# Nanobody design against a DUF952 domain-containing protein

The site on this DUF952 domain-containing protein from Lacihabitans soyangensis sets phenylalanine rings and a leucine among aspartates, asparagines and serines. A binder has to cover the nonpolar surface while giving the nearby polar groups partners to replace the water it displaces.

Target sequence: MISLQMQWWLTTINSKMLYHVVKETHWNTFKKSNLYFSETFDTENFIHLSEASQIKGVLKRYYKNQNNLLILCIEKEKLTSDLIYEKATNNDYFPHLYGGLNINAISKIIKGTYLELIDIEL

Starting nanobody (VHH): EVQLVESGGGLVQAGGSLRLSCAASGSTPNINAMGWYRQAPGKQRVVVASILNNGRTSYSNSVKGRFTISRDNAKNTVYLQMNSLKPEDTAVYYCWLYKKGGGLYWGQGTQVTVSS

Numbering runs sequentially along each chain and follows no antibody scheme. All structures and binding outcomes here are computed, and none was measured. A script chooses the changes, always in the binder, and each trial is compared with the working design, the best so far.

In the starting model, binder W96 and Y98 in CDR3 cover the target's nonpolar patch of F30, L35, F37 and F41. Binder N32, Y98 and the G101 backbone hydrogen-bond to target D42, and binder R56 forms a salt bridge with target D82.

Trial 1. G102R with L104T, both in CDR3, gives a poorer predicted binder. G102 originally grazes target F30 and D42, and L104 lies at the edge of the nonpolar patch. The variant cannot be placed reliably, so its contacts are unknown. A bulky charge and a smaller, more polar side chain may both be ill suited to this surface.

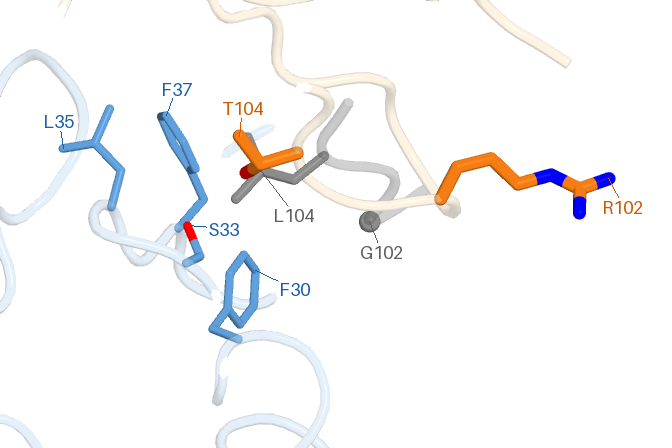
L104T and G102R near target F30, S33, L35 and F37, with old side chains gray, new ones orange and target residues blue. Dashes in these pictures mark polar contacts in a single prediction; the text follows the consensus of the predictions, so the two can differ.

Trial 2. S58K in CDR2 and L104I in CDR3 are predicted to impair binding greatly. S58 rests against target S81 in the working design, but no dependable complex emerges for the variant. Lysine may be too long for that spot, and isoleucine, though still hydrophobic, branches closer to the backbone than leucine.

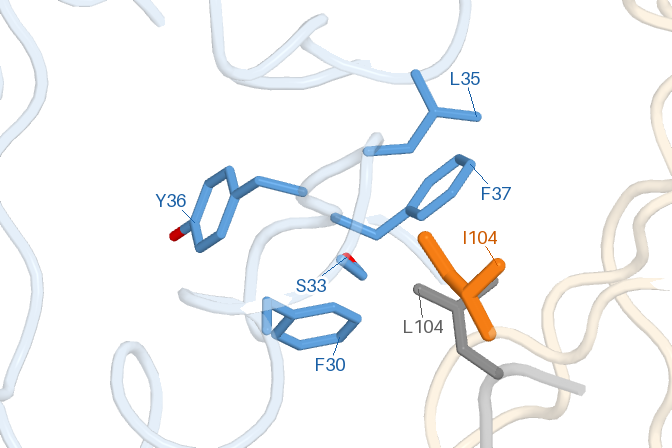
L104I beside target F30, S33, L35, Y36 and F37.

Trial 3. The pairing of T57V in CDR2 and Y98F in CDR3 underperforms in silico. Each change removes a hydroxyl, and the binding mode becomes uncertain. T57 only skims target D82, whereas binder Y98 lies against F30, F37 and F41 and hydrogen-bonds to D42. Phenylalanine cannot make that bond, so it is the likelier cause.

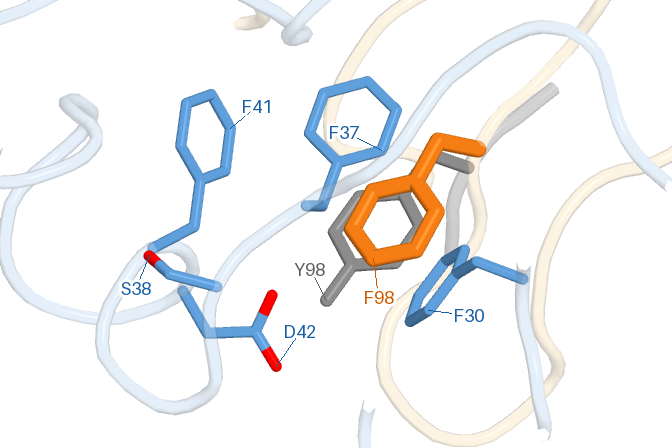
Y98F among target F30, F37, S38, F41 and D42.

Trial 4. G102A with L104P is strongly disfavored by the calculation. Both CDR3 positions start with only light contact, near target F30, and the variant has no trustworthy pose. Replacing glycine and introducing proline both restrict the backbone, which could distort the loop.

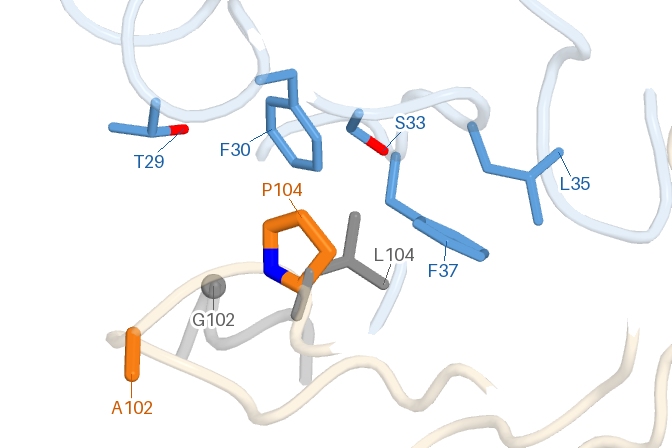
L104P and G102A with target T29, F30, S33, L35 and F37.

Trial 5. With Y98N and G101R in CDR3, the modelled interaction gets much weaker. Both original residues hydrogen-bond to target D42, and the variant's position is unresolved. Asparagine is polar but has neither the reach of tyrosine nor a ring to cover the target's phenylalanines, while arginine adds bulk where glycine brings the backbone close.

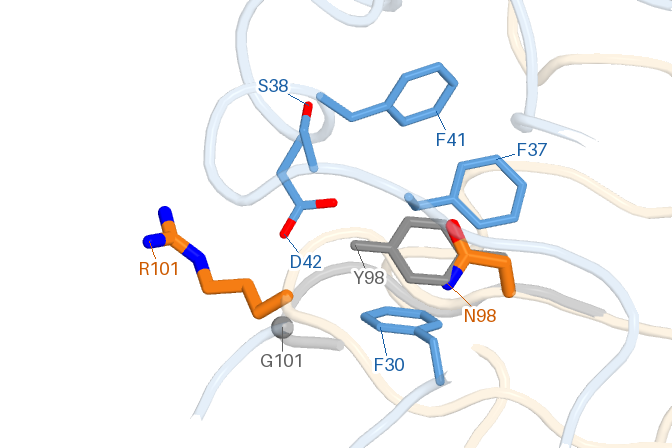
Y98N and G101R, laid onto the earlier design's pose, with target F30, F37, S38, F41 and D42.

Trial 6. L52P in CDR2 together with G102R makes a far poorer predicted binder. L52 sits against target F41 and G99 beforehand, and no convincing arrangement is found afterward. Proline shortens that nonpolar contact and removes a backbone NH, though the arginine, also present in trial 1, could share the blame.

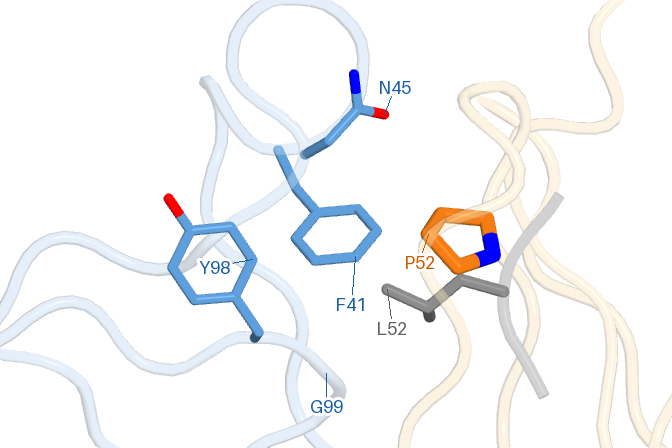
L52P near target F41, N45, Y98 and G99.

Trial 7. A33L in CDR1 and K100R in CDR3 underperform by a wide margin in silico. Binder A33 fits against target F37, and K100 lies along D42. The variant does not dock with any certainty. Arginine preserves the charge, so crowding by leucine is a plausible explanation, but the two effects cannot be separated.

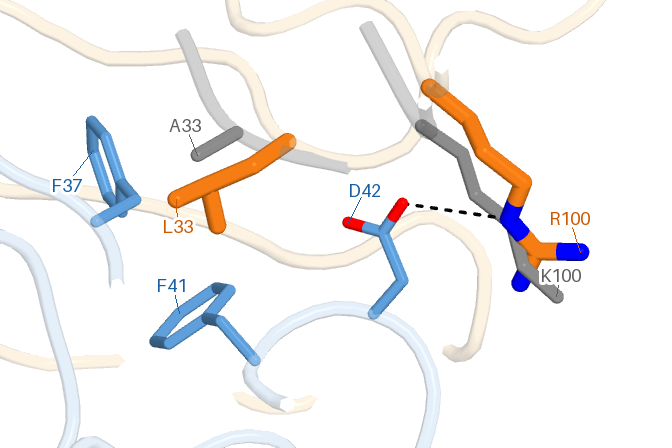
A33L and K100R beside target F37, F41 and D42.

Trial 8. The calculation heavily disfavors R56K in CDR2 combined with Y98I. R56 pairs with target D82 and leans on the target's own Y98, and the variant yields no reliable pose. Lysine keeps the charge but loses the flat guanidinium group. Isoleucine at binder position 98 offers neither an aromatic face nor a donor for D42.

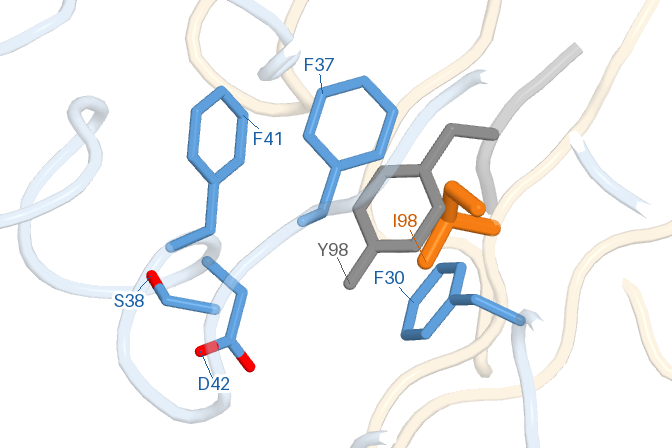
Binder Y98I among target F30, F37, S38, F41 and D42.

Trial 9. P29S and N32L, both in CDR1, are predicted to improve binding. Position 29 has no lasting target contact in either form. At position 32, leucine gives up the hydrogen bond to target D42 and instead nestles against F41 and D42. With other donors available to the aspartate, covering the F41 ring may be worth more, although serine could also help by altering the loop. Both changes enter the working design.

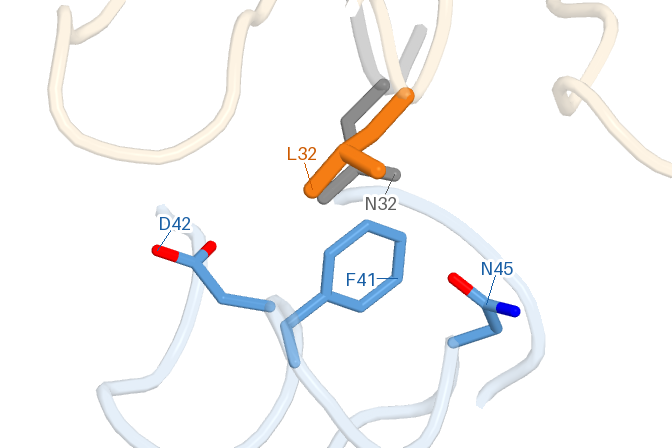
N32L next to target F41, D42 and N45.

Trial 10. Adding N54Y in CDR2 and G102A in CDR3 gives a better predicted binder. N54 makes no persistent contact, but the longer tyrosine reaches target N45, plausibly extending the interface. Position 102 stays clear of the target before and after, and framework R45 regains a backbone hydrogen bond to target N34. Both changes are kept, and G102A now looks an unlikely culprit in trial 4.

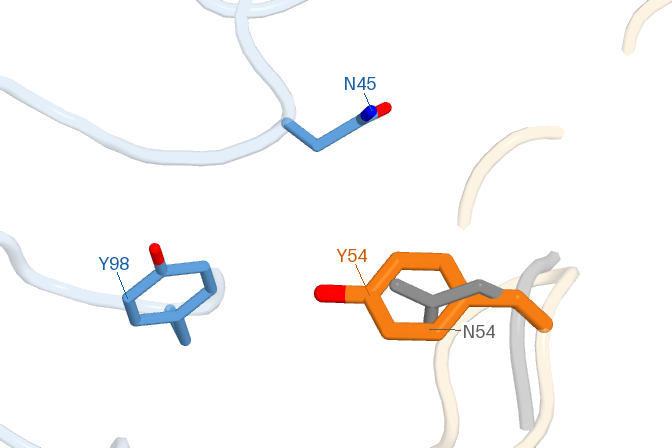
N54Y with target N45 and Y98.

Trial 11. L52Y with L104E is predicted to impair binding severely. In the working design, L52 meets target G99, and L104 now sits against F30, L35 and F37. The variant has no well-defined pose. Tyrosine may be too large against G99, and glutamate would bring a negative charge onto nonpolar surface.

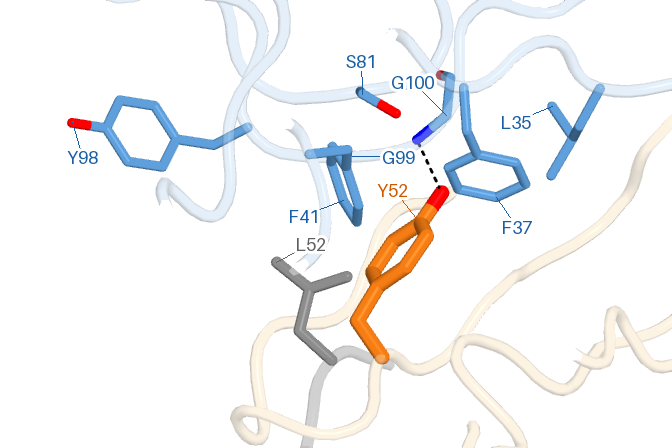
L52Y with target L35, F37, F41, S81, Y98, G99 and G100.

Trial 12. With Y59F in CDR2 and G103K in CDR3, the modelled interaction gets much stronger. Position 59 only brushes target T80 with either ring, and position 103 has no steady contact before or after. Binder A102 settles onto target F30, while L104 leaves F37 and R45 loses its backbone bond to N34. These shifts suggest some movement of CDR3 but do not explain so large a gain. The working design takes both changes.

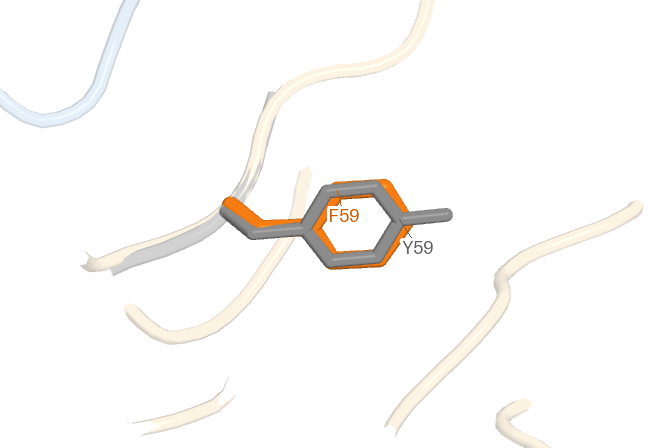
Y59F, with no target residue close enough to be drawn.

Trial 13. R56L with G101R is a much poorer predicted binder. Leucine still touches target Y98 but cannot form the salt bridge with D82, which probably accounts for part of the loss. R101 retains the backbone hydrogen bond to target D42, though binder Y98 no longer packs against that aspartate.

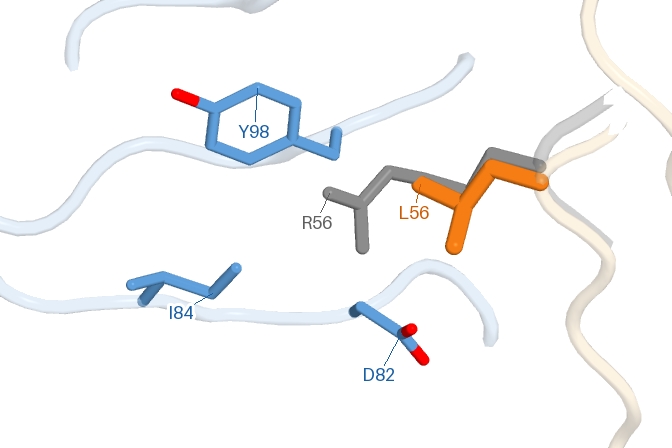
R56L near target D82, I84 and Y98.

Trial 14. S58G with L104F is disfavored by the calculation. Glycine loses the contact with target S81 and only grazes T80. L104 touches just L35, whereas phenylalanine spreads over F30, S33, L35 and F37, and binder R45 gains hydrogen bonds to target N34 and the K32 backbone. The added contacts bring no net benefit, perhaps because the serine matters more or the ring fits with strain.

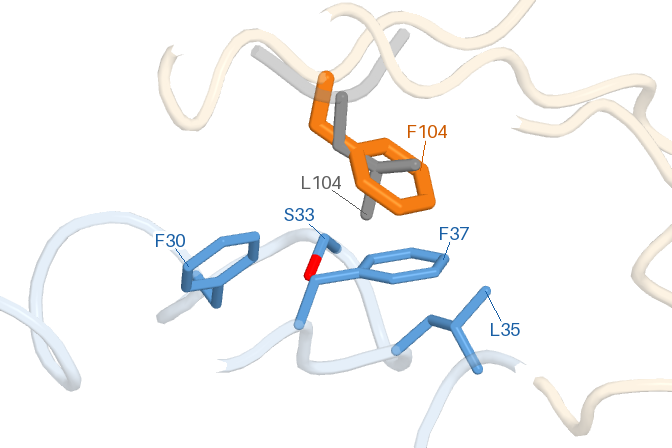
L104F against target F30, S33, L35 and F37.

Trial 15. T57N and S58D in CDR2 sharply weaken the modelled interaction. The original residues lie by target D82 and S81, respectively, and the variant cannot be positioned with confidence. A new carboxylate this near D82 could be repelled, and might compete for binder R56.

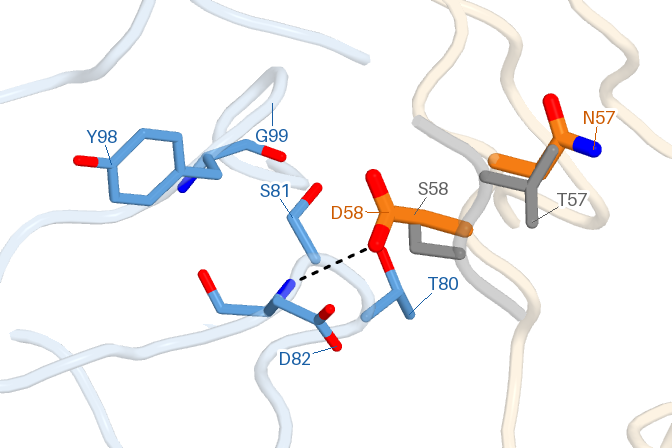
S58D and T57N with target T80, S81, D82, Y98 and G99.

Trial 16. Reverting position 59 with F59Y while making Y98F underperforms badly in silico. Position 59 remains marginal to target T80. F98 still covers F30, F37 and F41 but loses both the packing and the hydrogen bond with D42. Binder A33 gains contact with F37, and L52 leaves G99. As in trial 3, the hydroxyl at position 98 appears to matter, although undoing part of trial 12 may also contribute.

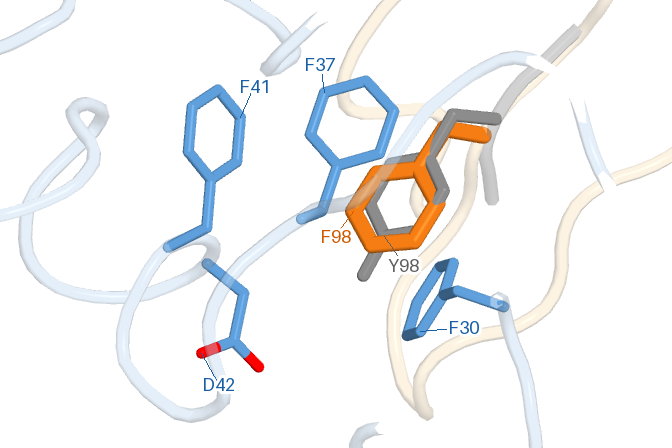
Y98F with target F30, F37, F41 and D42.

Trial 17. Y54L with W96L in CDR3 is predicted to impair binding greatly. L54 hardly reaches target N45, and L96 keeps L35 but loses F37. The framework also loses contact, with binder Y37 leaving target N34 and V47 leaving L35 and N102. The large rings seem to span gaps that leucine cannot, and may help seat the neighboring framework.

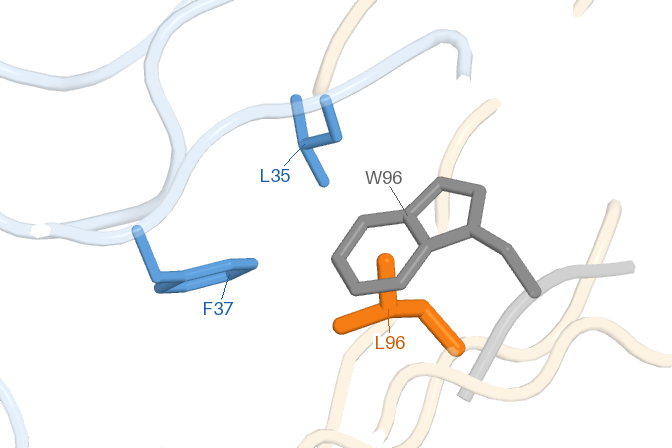
W96L beside target L35 and F37.

Trial 18. Combining R56L with L104Y produces a poorer predicted binder. Leucine again keeps target Y98 and forfeits the D82 salt bridge. Y104 adds S33 to its L35 contact, binder R45 gains a hydrogen bond to N34, and W106 reaches target K32. These gains apparently fail to offset the lost ion pair.

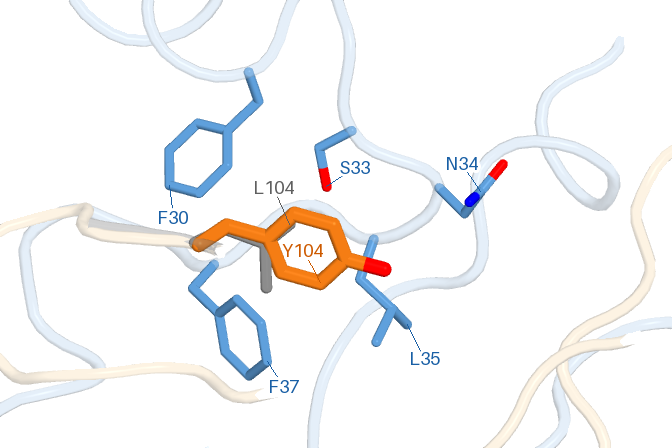
L104Y with target F30, S33, N34, L35 and F37.

The best design overall comes from trial 12 and carries P29S, N32L, N54Y, Y59F, G102A and G103K. It is a far better predicted binder than the start, and its interface is modelled with confidence.

Final sequence: EVQLVESGGGLVQAGGSLRLSCAASGSTSNILAMGWYRQAPGKQRVVVASILNYGRTSFSNSVKGRFTISRDNAKNTVYLQMNSLKPEDTAVYYCWLYKKGAKLYWGQGTQVTVSS

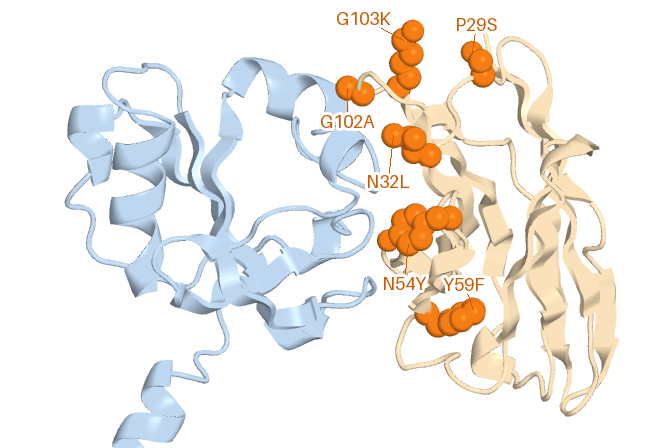
The final complex, with the target pale blue, the binder pale orange and side chains that differ from the start as orange spheres.

The predictions favor large aromatics over the target's nonpolar patch: binder W96 on L35 and F37, and Y98 on F30, F37 and F41, with its hydroxyl bonded to D42. That aspartate also takes a bond from the G101 backbone and contact from K100. Target D82 is best served by arginine at binder position 56, with a small, neutral serine at 58 against S81.

Around this core, the favored design has leucines at 32, 52 and 104, tyrosine at 54 reaching target N45, and alanine at 102 against F30. Framework Y37, R45 and V47 extend the interface across target N34, L35, T80 and N102. Binder F59 and K103 accompany the largest predicted gain, for reasons the contacts leave open.

Since changes come in pairs, individual effects remain inferences. The calculations argue against losing the D82 salt bridge, replacing the rings at binder positions 96 or 98, putting charges at 58 or 104, using arginine at 101 or 102, and introducing proline at 52 or 104. More contacts alone do not ensure a better predicted binder.